Interviewer: The target is the UPF0033 domain-containing protein from Asticcacaulis: MTNLTKYIVDARGHRCPVPTLRLRKRLEETSQGTVVILWVDDPMAKVDVPHFCNKNNYIITSFNFEGDFMTFAVTRSGAD

The starting antibody Fv, numbered sequentially along each chain, is: VH: QVQLVQSGAEVKKPGSSVKVSCKASGGSFSNKGVSWVRQAPGQGLEWMGGIIQILDLTNYAQKFQGRVTITADESSAYMELSSLRSEDTAVYYCATSEGEPTMTLFDYWGQGTLVTVSS VL: DIQMTQSPSTLSASVGDRVTITCRASQNINDYLAWYQQKPGKAPNLLIYKASTLQTGVPSRFSGSGSGTEFTLTISSLQPDDLATYYCQQHLKFPTFGQGTKVEVK

This is the structural model for those sequences.
Amino acid sequence: MTNLTKYIVDARGHRCPVPTLRLRKRLEETSQGTVVILWVDDPMAKVDVPHFCNKNNYIITSFNFEGDFMTFAVTRSGAD
Amino acid sequence: QVQLVQSGAEVKKPGSSVKVSCKASGGSFSNKGVSWVRQAPGQGLEWMGGIIQILDLTNYAQKFQGRVTITADESSAYMELSSLRSEDTAVYYCATSEGEPTMTLFDYWGQGTLVTVSS
Amino acid sequence: DIQMTQSPSTLSASVGDRVTITCRASQNINDYLAWYQQKPGKAPNLLIYKASTLQTGVPSRFSGSGSGTEFTLTISSLQPDDLATYYCQQHLKFPTFGQGTKVEVK
């Protein structure tokens, strides 16, 4: 496995709650100063991911639409 | 092509509030977000917070949490700062990103709004 | 918060000089670093993002390098139009800026 797959959470083909649960798991496994990139194609992700991040004090630093799927760049708040 | 035009300079008393507006001219705002950055006289730049309108997501710098409110509509953004004190004297900028989709880059800036807080 | 420290605070140089400004982050920001130019009375102008990517319309005499915690902005041949204050800014998390580097004519 490469370092790139460590920071990417591919949740395409999944619906709520799988994308946000996988995102949380990866954020808990990585250091505070890293960005995790969530790949998701659930149409509800534009609502679900921001809501989830707000509840958990995660920061969405970028959002992009890659045609068939969305990407969210997410980091923890950096309180640590 | 898009220009950000801010409301005019303001003089305020300590303890009051100010609301600064930012309007996209010649089109709409970036769909990626609008941030507010301030600069006290002779000082550096300080990010206050921002909004990603497409996600209905607002973020505030910890220093301003509880005193700042950032809102937006289709073509305008607003920043309201309450409980003003003399240290809040600064030029306030709105800024957006139109490049790679990050919410923390600022390639378009408003002209700035001077807010002076004095007794 | 990620603290950004620039060096030097003020730099005097002649037209045509190679100018180097450094920026240090208090923790690893990978390549999430931007450089801005600000002239008196004006808003900042984005020069570089992701440490080394030149913004559209910025002259090629500007370049950026670095990763991790140490970054450099280089102006290969200083022009009169380049007299300004320069700020680094990390864009990994909620933005924080360096204190600025004022470039003056010798």

Designer: Every structure and outcome here is computed rather than measured.

Interviewer: Judge the heavy Ile52Val mutant: does predicted binding drop?

Designer: Yes, sharply. Heavy Ile52, in CDR-H2, has no steady target contact, yet removing one carbon leaves the antibody with no reliable placement. The contacts don't explain this.

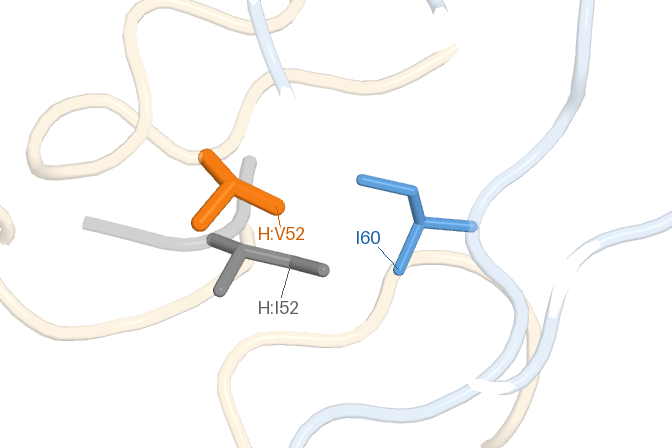
Heavy Ile52Val near target Ile60, with the old side chain gray, the new one orange and the target blue. In every panel, a dashed line is a polar contact in that particular model; the text counts only contacts that most of the models share.

Interviewer: In which direction does heavy Thr104Asn push binding?

Designer: Far downward, in the prediction. Heavy Thr104, in CDR-H3, only grazes target Thr61, and with asparagine the complex becomes uncertain. Threonine's small, branched shape may suit this spot.

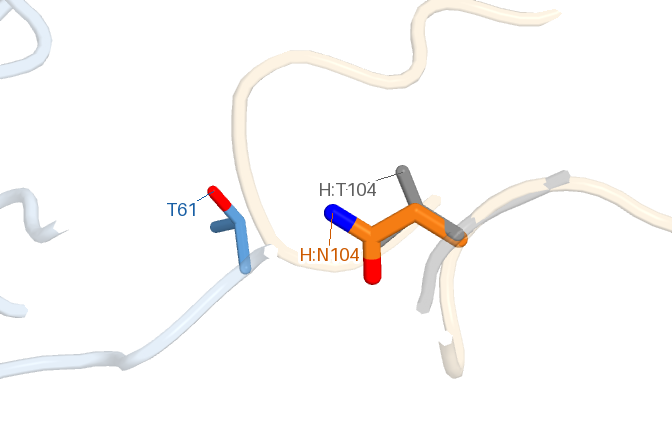
Heavy Thr104Asn laid onto the parent's pose, beside target Thr61.

Interviewer: How does light Tyr32Ala stack up against the parent sequence?

Designer: Far behind on predicted binding. The CDR-L1 tyrosine rests against target Val35, while the mutant has no convincing docked position. Alanine is probably too short to cover that hydrophobic side chain.

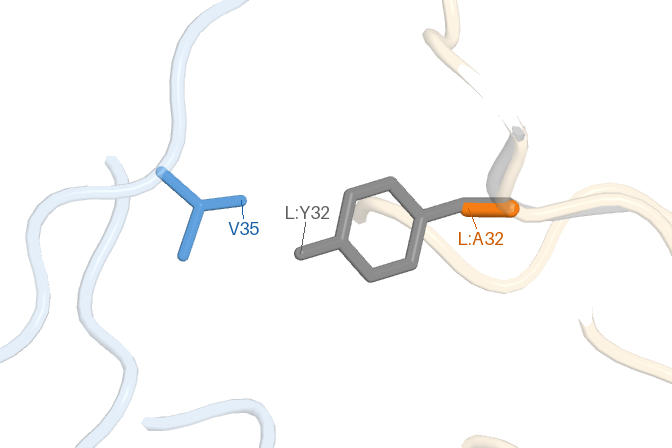
Light Tyr32Ala laid onto the parent's pose, beside target Val35.

Interviewer: In your opinion, does heavy Thr104Asp push affinity up or down?

Designer: Steeply down, as modelled. The slight contact with target Thr61 again gives way to an uncertain complex. Neutral asparagine fares badly too, so I suspect shape or the lost methyl group more than charge alone.

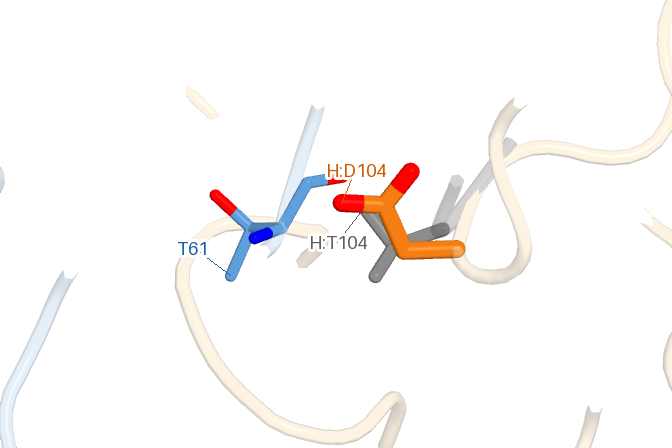
Heavy Thr104Asp overlaid on the parent's pose, near target Thr61.

Interviewer: Assuming heavy Thr102Ile + light Leu92Ile were built, would it beat the parent sequence?

Designer: Probably not; it is predicted to fall far short. Heavy Thr102 sits against target Ser62, and light Leu92, in CDR-L3, against target Gly33. The mutant cannot be placed dependably. One substitution removes a hydroxyl and the other moves a branch toward the backbone; either could be responsible.

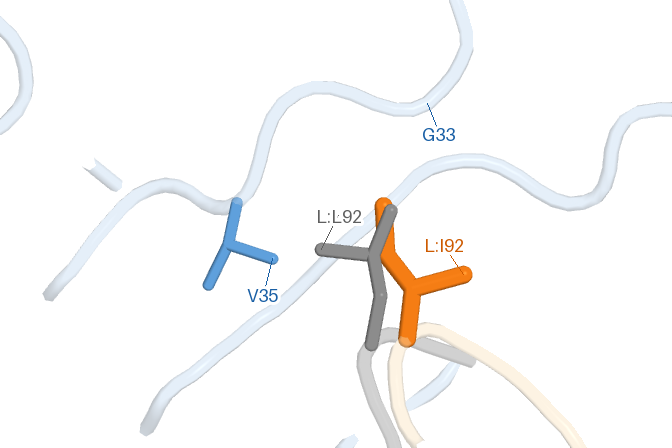
Light Leu92Ile with target Gly33 and Val35.

Interviewer: Suppose light Asn28Leu were present. Would this become a poorer binder?

Designer: No, it is expected to be about as good. This CDR-L1 asparagine brushes target Gly33, and leucine brushes target Gln32 and Gly33. Such glancing contact probably buries too little to reward a hydrophobic side chain. Asparagine stays.

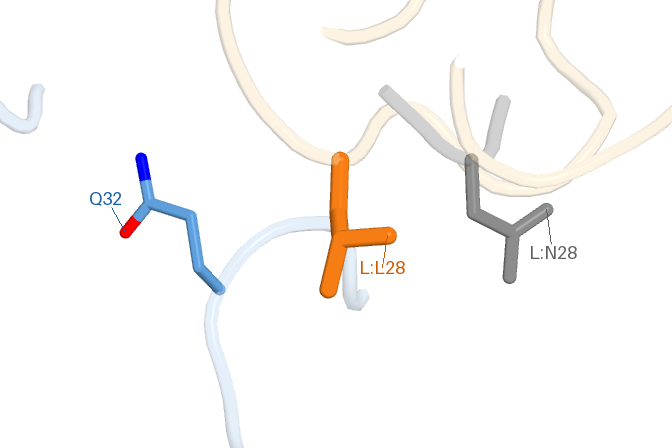
Light Asn28Leu beside target Gln32.

Interviewer: Judge heavy Met103Pro: does predicted binding drop?

Designer: Yes, heavily. Heavy Met103, in CDR-H3, makes a backbone-to-backbone hydrogen bond with target Thr61, and the mutant has no trustworthy pose. Proline lacks an amide hydrogen and restricts the backbone, either of which could disrupt that pairing.

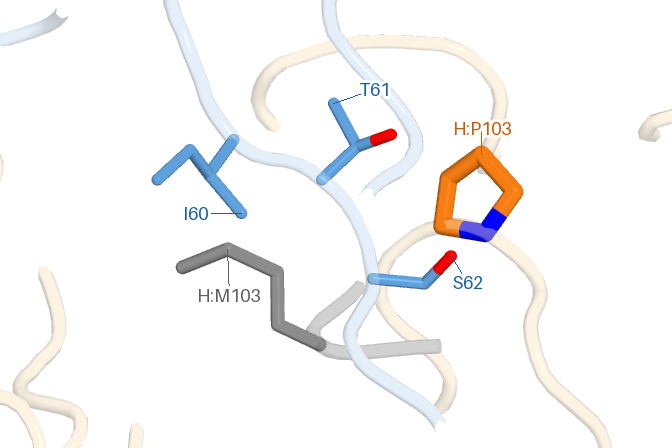
Heavy Met103Pro laid onto the parent's pose, with target Ile60, Thr61 and Ser62.

Interviewer: In which direction does light Lys93Thr + light Phe94Leu push binding?

Designer: Strongly upward in the prediction, making this the parent sequence. In CDR-L3, Lys93 leans on target Thr75, whereas threonine skims target Ile59, Thr61 and Thr75 through Gly78. Light Leu94 keeps phenylalanine's packing against target Ile59.

Elsewhere, light Ile2 now meets target Gly78 and light Asn28 hydrogen-bonds to the backbone of target Gln32, while heavy Thr102 loses its packing against target Ser62. Smaller side chains may let the light chain settle closer, but neither substitution can take the credit alone.

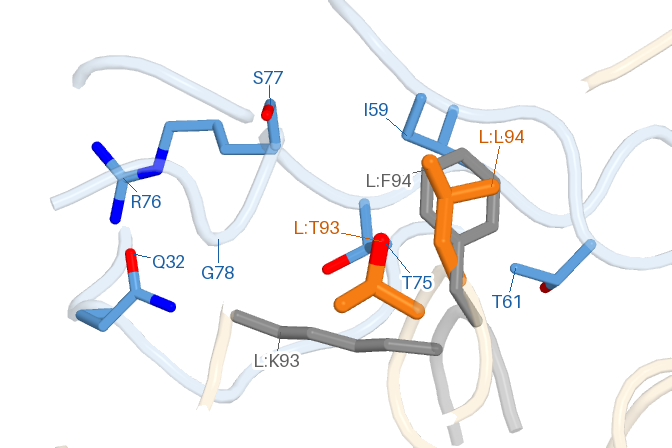
Light Lys93Thr + light Phe94Leu with target Gln32, Ile59, Thr61 and Thr75 through Gly78.

Interviewer: How does heavy Ile52Met + light Tyr32Leu stack up against that parent sequence?

Designer: Roughly level on computed binding, so neither is kept. Heavy Ile52 just reaches target Ile60, while methionine lies against both Ile60 and Ser62. Light Leu32 keeps only a trace of tyrosine's contact with target Val35. A gain may offset a loss, or both may matter little.

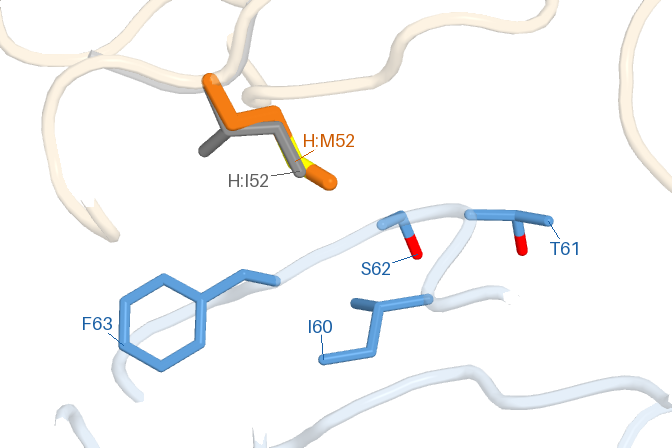
Heavy Ile52Met with target Ile60 through Phe63.

Interviewer: What is your view on heavy Met103Gln: affinity up or down?

Designer: Down, as predicted, so methionine stays. Both residues pack against target Thr61 and make the backbone hydrogen bond to it, so the contacts don't explain the drop. Glutamine's polar amide may be costlier to shield from water.

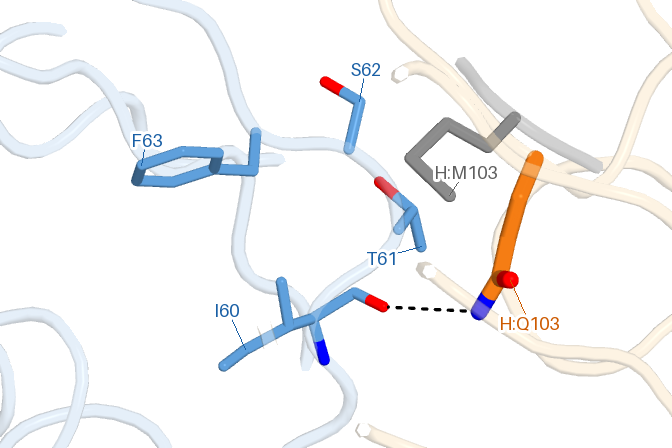
Heavy Met103Gln with target Ile60 through Phe63.

Interviewer: If heavy Pro101Ile were built, would it bind better than the parent sequence?

Designer: Most likely, yes; predicted binding improves, and the substitution is carried forward. This CDR-H3 proline only grazes target Ser62. Isoleucine makes a backbone-to-backbone hydrogen bond with target Phe63 and nestles against target Phe63 and Phe65. Replacing proline frees an amide hydrogen, plausibly letting the loop pair with the target strand while the side chain covers the rings.

Heavy Thr102 also regains its packing against target Ser62, although the recently gained contacts of light Ile2 and Asn28 disappear.

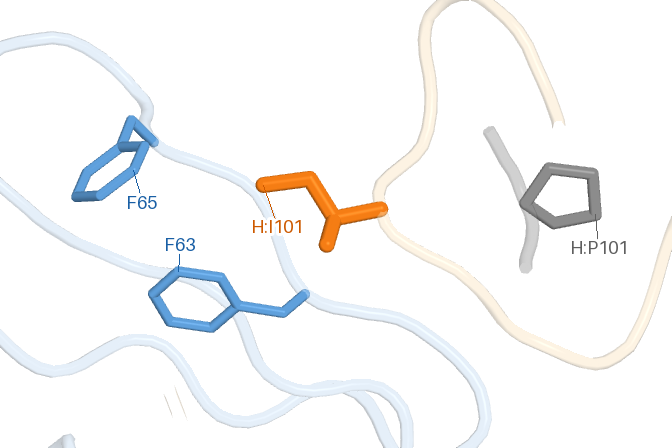
Heavy Pro101Ile with target Phe63 and Phe65, the old binder laid onto the new pose.

Interviewer: Suppose heavy Ile54Trp + light Leu94Ile were present. Would this be a poorer binder?

Designer: Yes, much poorer by prediction. Heavy Ile54, in CDR-H2, lies against target Phe63 and Phe65; tryptophan keeps both and adds target Lys46 and Met70. Light Ile94 meets target Ile59, as leucine does. The contacts don't account for the loss. The bulky ring or the shifted branch might strain the fit.

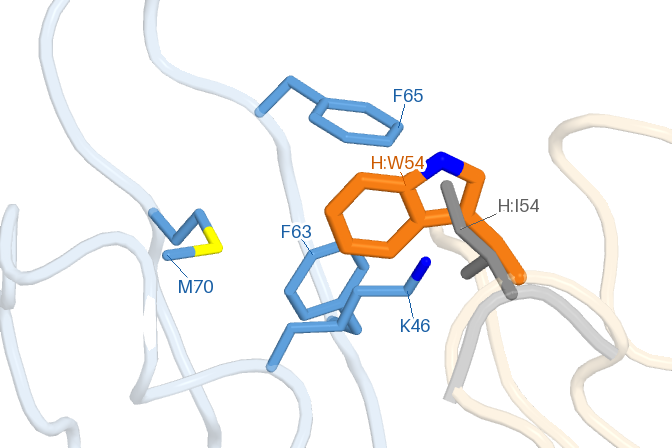
Heavy Ile54Trp with target Lys46, Phe63, Phe65 and Met70.

Interviewer: Judge heavy Met103Ile: does predicted binding drop?

Designer: No, it holds steady, and methionine remains. In this parent sequence, methionine only brushes target Thr61, while isoleucine makes the backbone hydrogen bond to it. Taken with proline and glutamine, this suggests a preference for a hydrophobic residue with an ordinary backbone.

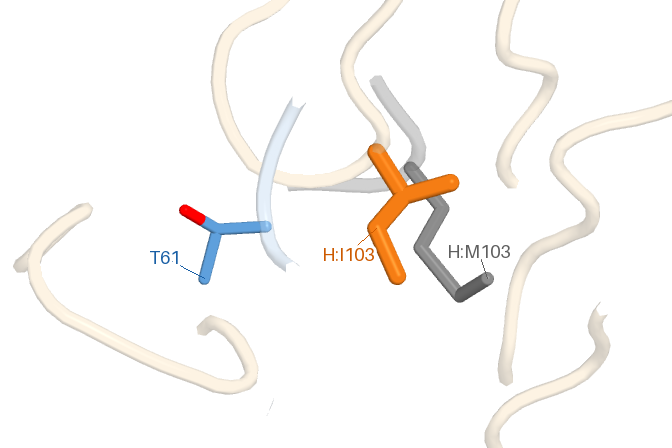
Heavy Met103Ile beside target Thr61.

Interviewer: Which way does light Leu92Ala push binding?

Designer: Nowhere much in the prediction, so leucine stays. Its packing against target Gly33 gives way to faint contacts with target Gly33, Val35, Thr61 and Thr75, and light Asn30 loses its hydrogen bond to the Gly33 backbone. Leucine's bulk seems dispensable here.

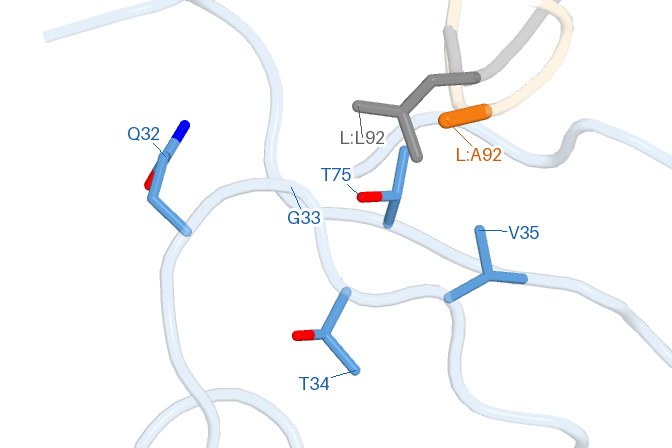
Light Leu92Ala with target Gln32 through Val35 and Thr75.

Interviewer: How does heavy Ile54Gly + light Thr93Tyr compare with the parent sequence?

Designer: Far behind on modelled binding, with no reliable placement. Glycine removes the side chain covering target Phe63 and Phe65. Tyrosine puts a large ring where threonine skims target Ile59, Thr61, Thr75 and Arg76. Lost packing, crowding or both could be responsible.

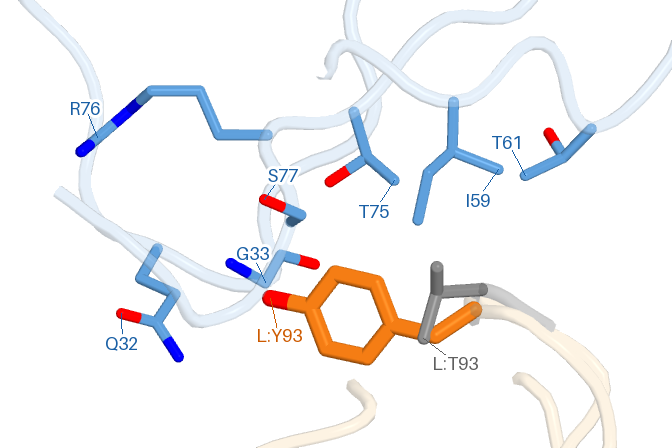
Light Thr93Tyr with target residues including Ile59, Thr61, Thr75 and Arg76.

Interviewer: Which design comes out best overall?

Designer: The one carrying heavy Pro101Ile + light Lys93Thr + light Phe94Leu, predicted to bind far better than the start: VH: QVQLVQSGAEVKKPGSSVKVSCKASGGSFSNKGVSWVRQAPGQGLEWMGGIIQILDLTNYAQKFQGRVTITADESSAYMELSSLRSEDTAVYYCATSEGEITMTLFDYWGQGTLVTVSS VL: DIQMTQSPSTLSASVGDRVTITCRASQNINDYLAWYQQKPGKAPNLLIYKASTLQTGVPSRFSGSGSGTEFTLTISSLQPDDLATYYCQQHLTLPTFGQGTKVEVK

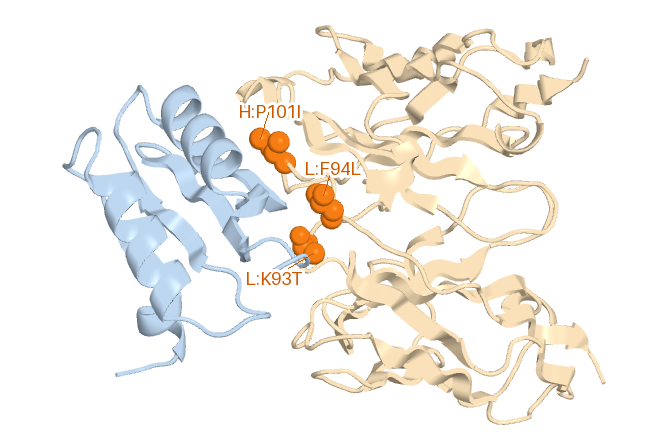
The final complex, target pale blue and binder pale orange, with side chains changed from the start as orange spheres.

Interviewer: What does this target want from a binder?

Designer: The predictions favor hydrogen bonds and hydrophobic cover along the target strand from Ile59 to Phe65. Heavy 101 does best with a free backbone amide and a nonpolar side chain against target Phe63 and Phe65. Heavy Glu100 hydrogen-bonds to target Ser62, and heavy Thr102 to the backbone of target Thr61. Beside that threonine, methionine or isoleucine suits heavy 103, and threonine suits heavy 104.

Aliphatic residues supply more cover: heavy Ile54 on the same two rings, heavy Leu55 on target Lys46, Pro50, Phe63 and Phe72, and heavy Leu57 on target Ile60, though those leucines are never varied. The light chain favors Thr93 and Leu94 together near target Ile59, and a sizeable hydrophobic residue at 32 for target Val35. Light 28 tolerates leucine, and light 92 alanine.

The predictions disfavor proline at heavy 101 or 103, glutamine at heavy 103, asparagine or aspartate at heavy 104, valine at heavy 52 and alanine at light 32. Glycine or tryptophan at heavy 54, tyrosine at light 93, and isoleucine at heavy 102, light 92 or light 94 are suspect, but appear only in paired substitutions.